Q: What is the target?

A: It is a polymerase beta nucleotidyltransferase domain-containing protein from the Parcubacteria group, possibly just one domain of it. All structures and binding outcomes here are computed, not measured.

Q: The target sequence is MIHMTSSEKRIKQQIKAISDMIATRFNPQRIILFGSHAWGSPTSNSDVDLFIIQQSRKTRLERQREIRSSLFPPELAIDLFVYTPKEVERRLAMGDFFVKDIMTKGKVLYARE

The starting design, a 93-residue minibinder, is MTLEEYIEEVRDILENSSGEEALEELEKVLSEAAELVKKDRPSVAEVEEFVDEFDDLLEELEEEGGYDNELLEEIADVYFPYKYRLKRIARAN

This is the structural model for those sequences.
Amino acid sequence: MIHMTSSEKRIKQQIKAISDMIATRFNPQRIILFGSHAWGSPTSNSDVDLFIIQQSRKTRLERQREIRSSLFPPELAIDLFVYTPKEVERRLAMGDFFVKDIMTKGKVLYARE
Amino acid sequence: MTLEEYIEEVRDILENSSGEEALEELEKVLSEAAELVKKDRPSVAEVEEFVDEFDDLLEELEEEGGYDNELLEEIADVYFPYKYRLKRIARAN
Repeated sequence: MIHMTSSEKRIKQQIKAISDMIATRFNPQRIILFGSHAWGSPTSNSDVDLFIIQQSRKTRLERQREIRSSLFPPELAIDLFVYTPKEVERRLAMGDFFVKDIMTKGKVLYARE
Repeated sequence: MTLEEYIEEVRDILENSSGEEALEELEKVLSEAAELVKKDRPSVAEVEEFVDEFDDLLEELEEEGGYDNELLEEIADVYFPYKYRLKRIARAN
């Protein structure tokens, strides 16, 4: 794919760097890119949407806050959703379209062995 | 109604309703907001402001410590799909 602009290459590299940092610091089960940067037509102002699967006893809001504050201050607008494996399983069983789309159409950036 | 008026309705729900009633009312408001975004085609920035205000309300509820963590998780379960959906609709406009 040779038609990627230098701006698109920079954004892709930044997304990878963010994913690697989250994986190193939090050791999640999976990091999934979704939304316009995964399956859409992103603009320079488009959020980078990350769905992170992390086993934890903390609340979802606490998990999201901890990871978000570790990214301070990113040059990219990042939208984080941090679910446990059990929460993902429960939401899929309930027919949650949001989680279903991410799990079926998202781009896996990181997966623990 | 405007997105600003919807966010005030969200605030009223979160302050004055409890349990399953709050979740039902919240989903109704979020569904109506999604329809408004489709029809009125506000800017991405206006939709992001709505989402930011909602996020702030959730943070306020968590910090006040008077709300059950289980209820906050259920609110997030209702809200997060709409957070993403609203932004997607706005970008398509």

What is the site like?

A: The target offers aromatic residues, including Phe81, Tyr83 and Phe98, a helical stretch from Arg60 to Arg65, and charges such as Asp79 and Arg91. The binder faces them with its third and fourth helices.

Q: The first design makes the binder mutations Glu62Gln and Arg88Gln. Glu62 touches the target's Leu61 and pairs with Arg65, but lies near the target's own Glu62. Arg88 has no lasting contact. What happens?

A: This is expected to be a stronger binder and becomes the current lead. Gln62 stays against Leu61, and the binder's Glu63 picks up Arg65. Relieving charge repulsion may help, though neither mutation is tested alone.

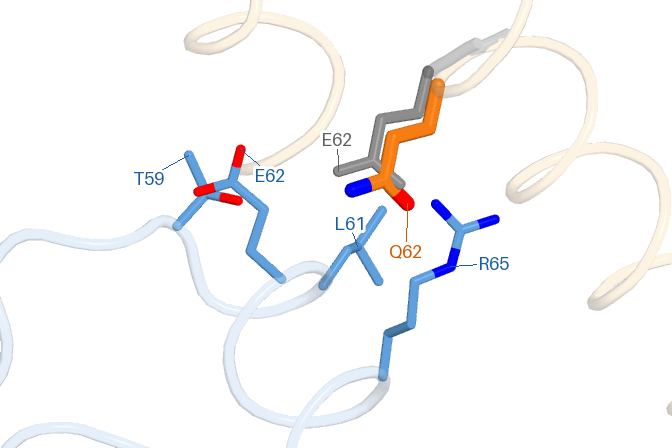
Glu62Gln near the target's Leu61, Glu62 and Arg65, with the old side chain gray, the new one orange and target residues blue. In every panel, a dashed line is a polar contact in that particular model; only those that persist from model to model count as bonds in the text.

Q: What about Lys83Arg, where the binder's lysine forms a salt bridge with the target's Asp79 and rests on Phe81?

A: The model finds it more likely to bind, so it takes over as the current lead. The partners are unchanged, but arginine's flat, charged tip may suit both a carboxylate and a ring better.

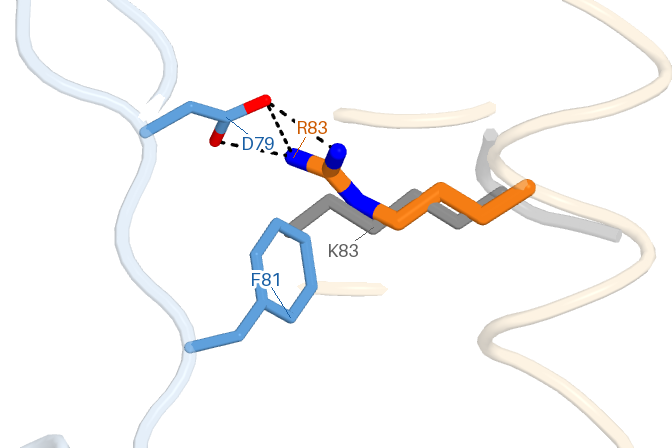
Lys83Arg beside the target's Asp79 and Phe81.

Q: The binder's Tyr84 lies against the target's Phe34, Phe97 and Phe98 and hydrogen-bonds to Asp101. How does Tyr84Glu fare?

A: It is expected to be a far weaker binder, with no reliable placement on the target. A negative charge probably fits poorly among aromatic rings and beside an aspartate.

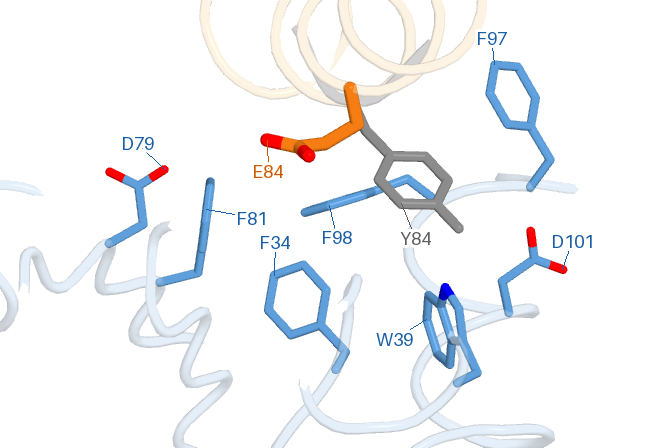
Tyr84Glu with the target's Phe34, Phe97, Phe98 and Asp101.

Q: Take Phe80Gln with Arg83Glu. The binder's Phe80 nestles among the target's Arg60, Gln64, Phe81, Tyr83 and Phe98, while Arg83 pairs with Asp79.

A: Binding is far less likely, by the model, which cannot settle on a complex. Losing the ring and facing Asp79 with a like charge could both contribute.

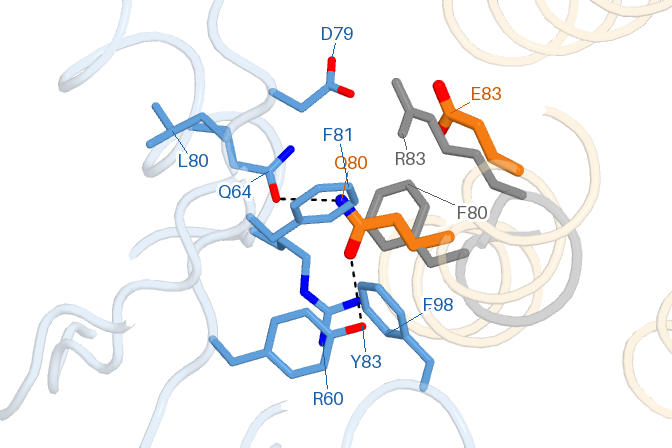
Phe80Gln and Arg83Glu near the target's Arg60, Asp79, Phe81 and Tyr83.

Q: Suppose Phe80Gln, at that same aromatic contact, comes with Glu73Asp. The binder's Glu73 touches the target's Thr59 and holds Arg60 by a salt bridge and a backbone hydrogen bond.

A: A much weaker binder is expected. Asp73 still touches Arg60 but loses both bonds, and Gln80 reaches only Phe81 and Phe98. Either loss may matter.

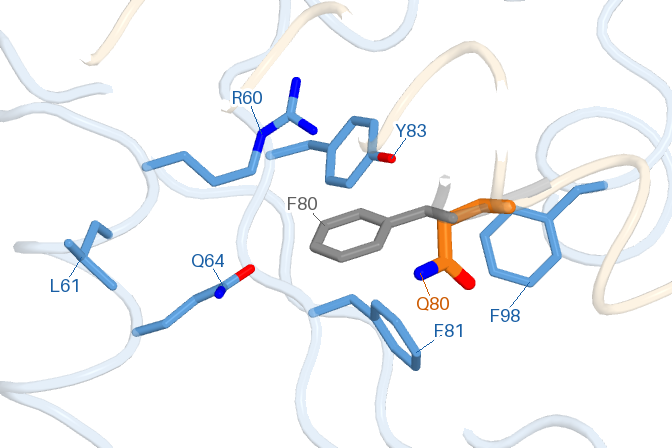
Phe80Gln amid the target's Arg60, Gln64, Phe81, Tyr83 and Phe98.

Q: And Tyr84Phe, removing the hydroxyl that bonds to the target's Asp101?

A: By the model, this design is less likely to bind. Phe84 keeps Phe34 and Phe98 but trades Phe97 and Asp101 for Gly35 and Asp49. The hydroxyl seems to hold the ring in position.

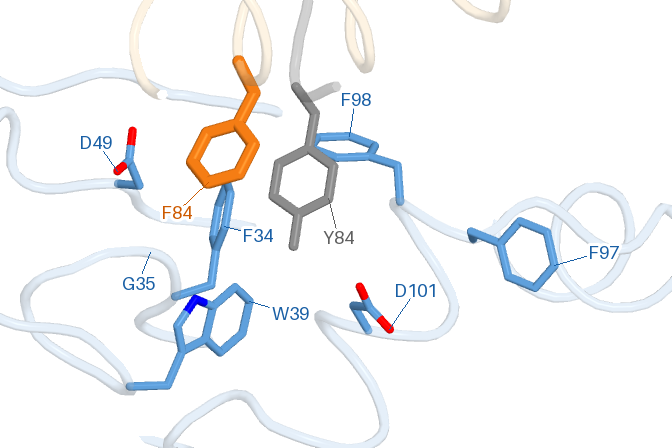
Tyr84Phe among the target's Phe34, Gly35, Asp49, Phe98 and Asp101.

Q: What of Pro81Thr with Arg83Lys? The binder's Pro81 only grazes the target's Arg91, Asp96 and Phe98, and Arg83 meets Asp79 and Phe81.

A: It is expected to bind much more weakly, and no dependable arrangement emerges. Lysine gave a defined interface earlier, so suspicion falls on losing the proline, though the pair leaves that uncertain.

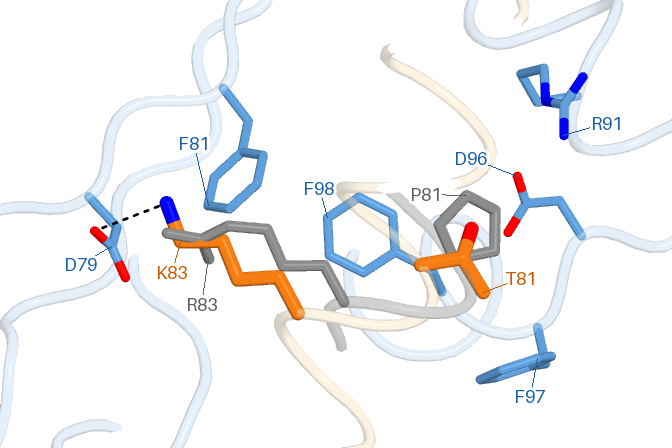
Pro81Thr and Arg83Lys near the target's Asp79, Phe81, Arg91 and Phe98.

Q: Another design combines Gln62Leu and Glu73Asp. The binder's Gln62 touches the target's Leu61 and bonds to its backbone, while Glu73 holds Arg60.

A: A stronger binder is expected, and this is now the current lead. Leu62 lies against the target's Leu61, Glu62 and Arg65. Asp73 gives up the salt bridge but bonds to the backbone of both Arg60 and Leu61. The binder's Leu58, Glu59 and Asn69 also gain contacts. A snugger fit along this helix is plausible, with the credit undivided.

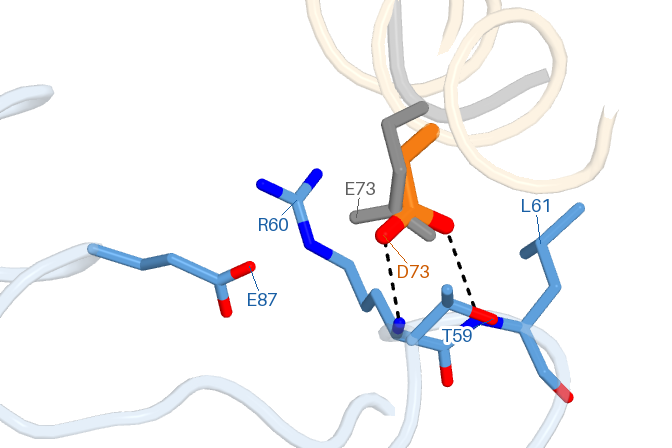
Glu73Asp beside the target's Thr59, Arg60 and Leu61.

Q: How about Phe80Met alone, replacing the binder's ring between the target's Arg60, Gln64 and aromatic residues?

A: The model makes it far less likely to bind. Met80 keeps Phe81 and Phe98 but misses Arg60, Gln64 and Tyr83. Being hydrophobic is apparently not enough without the ring's breadth.

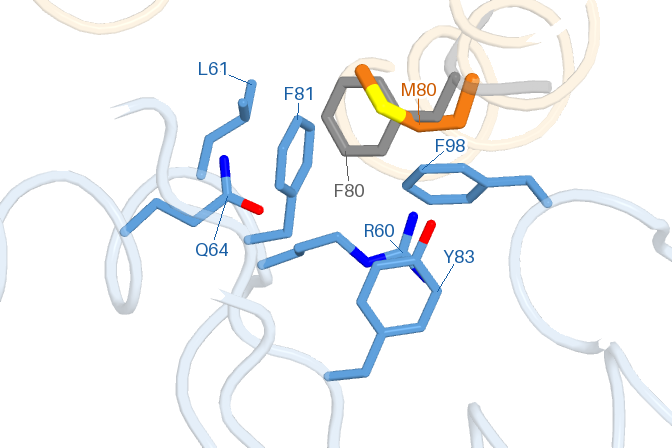
Phe80Met with the target's Arg60, Gln64, Phe81, Tyr83 and Phe98.

Q: What if Phe80Gln joins Tyr84Phe? Phe80 has the same neighbors, and the binder's Tyr84 now touches the target's Trp39, Phe97 and Phe98 while bonding to Asp101.

A: Expect a far weaker binder. Gln80 hydrogen-bonds to Arg60 and Gln64 but leaves Tyr83 and Phe98, and Phe84 again shifts toward Gly35 and Asp49. The new bonds do not appear to repay what is lost.

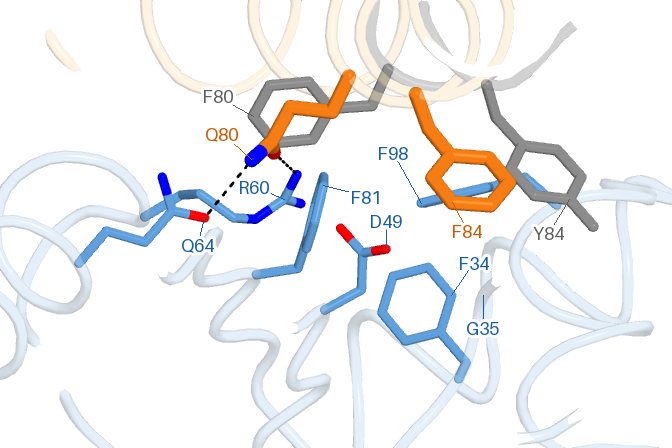
Phe80Gln and Tyr84Phe near the target's Phe34, Arg60, Gln64 and Phe98.

Q: Consider Leu62Met with Asp73Asn. The binder's Leu62 covers the target's Leu61, Glu62 and Arg65, and Asp73 bonds to the Arg60 and Leu61 backbone.

A: This one is less likely to bind, by the model. Met62 keeps the same partners, but Asn73 retains only the Arg60 bond, and the binder's Leu58 and Leu72 leave Leu61. A carboxylate may grip this backbone better, though methionine could share the blame.

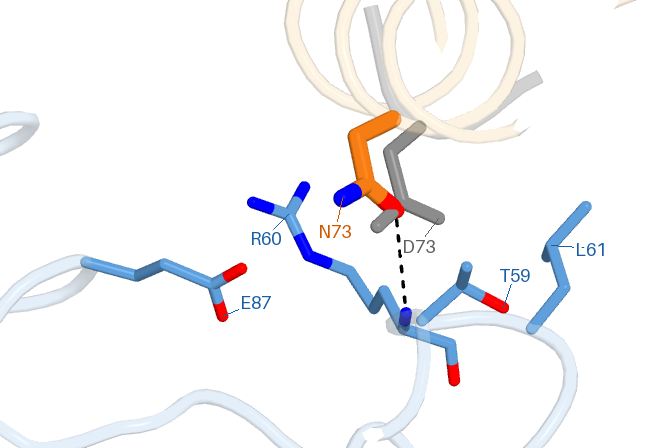
Asp73Asn next to the target's Thr59, Arg60 and Leu61.

Q: And Arg83Lys with Tyr84Val, changing the binder residues that pair with the target's Asp79 and Asp101?

A: The design is expected to be a much weaker binder. Lys83 preserves its partners, while Val84 touches Phe34, Phe81 and Phe98 but loses Trp39, Phe97 and Asp101. Valine is probably too short, and lysine may add to the cost.

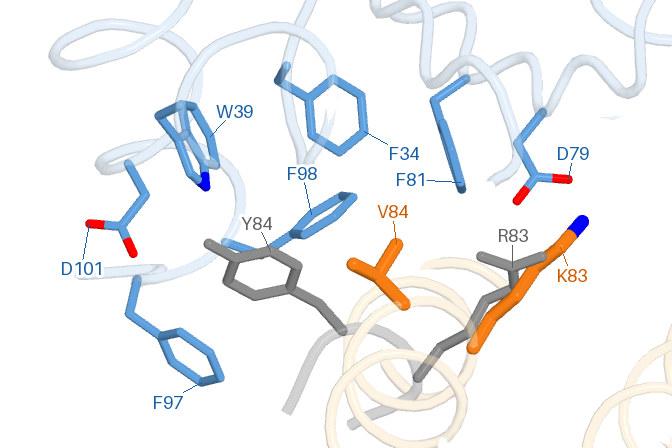
Arg83Lys and Tyr84Val with the target's Trp39, Asp79, Phe97 and Asp101.

Q: The binder's Glu70 just brushes the target's Thr59, and Arg83 pairs with Asp79. What do Glu70Arg and Arg83Leu do?

A: They leave it far less likely to bind, by the model, with no trustworthy docking. Leucine cannot form a salt bridge, a plausible cause, though Arg70's part is unknown.

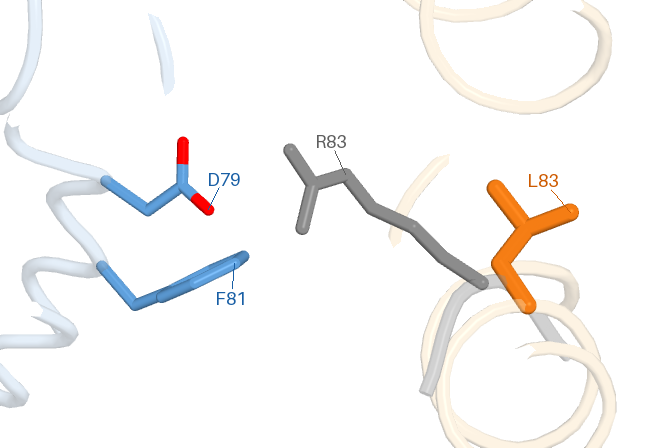
Arg83Leu by the target's Asp79 and Phe81.

Q: What about Glu70Ser and Arg83His, at those same positions facing Thr59 and Asp79?

A: Much weaker binding is expected. Ser70 makes no persistent contact, and His83 touches Phe81 without pairing with Asp79. Histidine, shorter and mostly neutral, likely substitutes poorly for arginine.

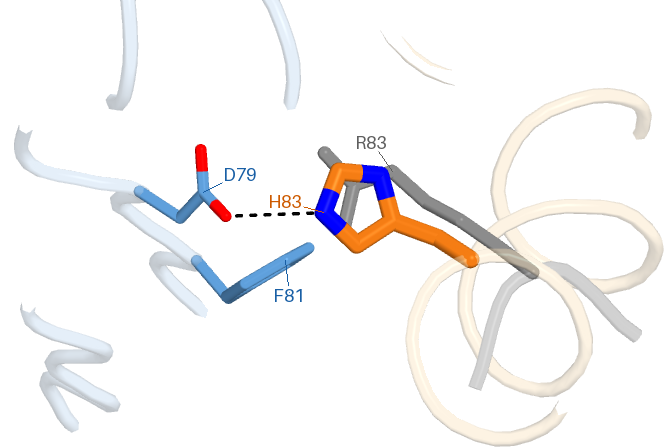
Arg83His alongside the target's Asp79 and Phe81.

Q: The binder's Ala76 skims the target's Arg60 and Leu61. How does Ala76Val do?

A: It is expected to be a weaker binder. Val76 presses on both residues, but the binder's Leu58, Asn69 and Asp73 lose contacts. The added bulk may wedge the helices apart.

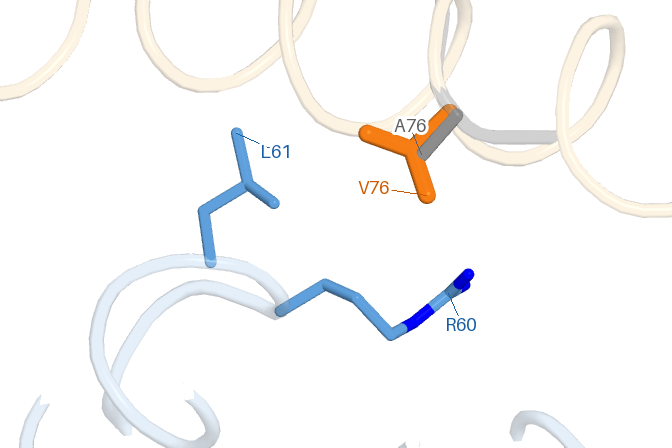
Ala76Val against the target's Arg60 and Leu61.

Q: And Arg83Leu by itself, where arginine meets the target's Asp79 and Phe81?

A: The model rates binding far less likely and finds no convincing complex. This mutation alone suffices for the drop, suggesting that the position needs its charge.

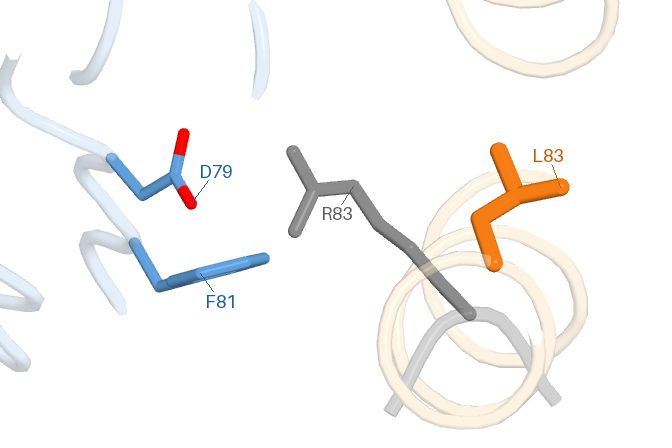
Arg83Leu near the target's Asp79 and Phe81.

Q: Take Leu62Phe with Asp77Ser. The binder's Leu62 rests on the target's Leu61, Glu62 and Arg65, and Asp77 forms salt bridges with Arg60, Arg90 and Arg91.

A: A far weaker binder is expected, and its position is unresolved. Serine cannot balance the arginine cluster, and phenylalanine may crowd the helix, but the effects cannot be separated.

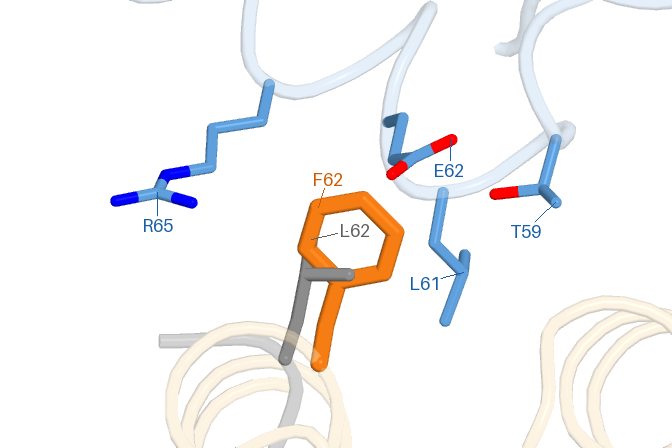
Leu62Phe, laid onto the earlier design's pose, near the target's Leu61, Glu62 and Arg65.

Q: What about Pro81Ile, where the binder's proline now sits against the target's Phe98?

A: By the model, it is much less likely to bind. Ile81 still touches Phe98, but the binder shifts and loses contacts with the target's Leu61 and Glu62. Proline may shape the helix so that both parts of the interface fit together.

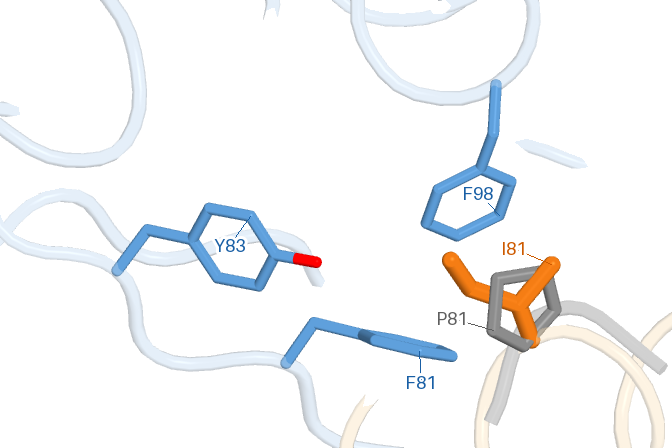
Pro81Ile, with the old binder laid onto the new pose, near the target's Phe81, Tyr83 and Phe98.

Q: Which design comes out best?

A: The current lead, carrying Glu62Leu, Glu73Asp, Lys83Arg and Arg88Gln relative to the start. It is expected to be a far stronger binder than the starting design, and its interface is confidently predicted.

Its sequence is MTLEEYIEEVRDILENSSGEEALEELEKVLSEAAELVKKDRPSVAEVEEFVDEFDDLLEELLEEGGYDNELLDEIADVYFPYRYRLKQIARAN

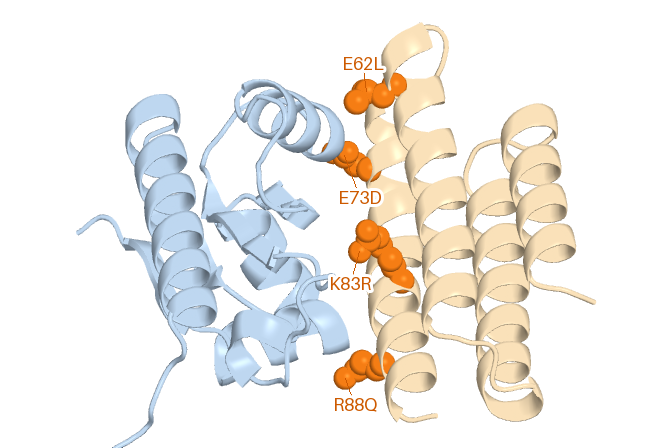
The whole final complex, with the target pale blue, the binder pale orange and side chains that differ from the start as orange spheres.

Q: What does this target want from a binder?

A: The predictions favor a core on the binder's fourth helix. Phe80 spreads a broad ring from the target's Arg60 to Phe98, and Pro81 likely sets the local shape. Arg83 brings a positive charge to Asp79, while Tyr84 combines aromatic packing with a hydrogen bond to Asp101.

Around that core, they favor a small Ala76, an acidic Asp77 facing the target's arginines, and Leu62 with Asp73 along the target's Arg60 to Arg65 stretch, although the evidence for positions 62, 73 and 77 comes from paired mutations. They disfavor losing either ring or the tyrosine hydroxyl, replacing the proline, removing the positive charge at 83, and adding bulk at 76.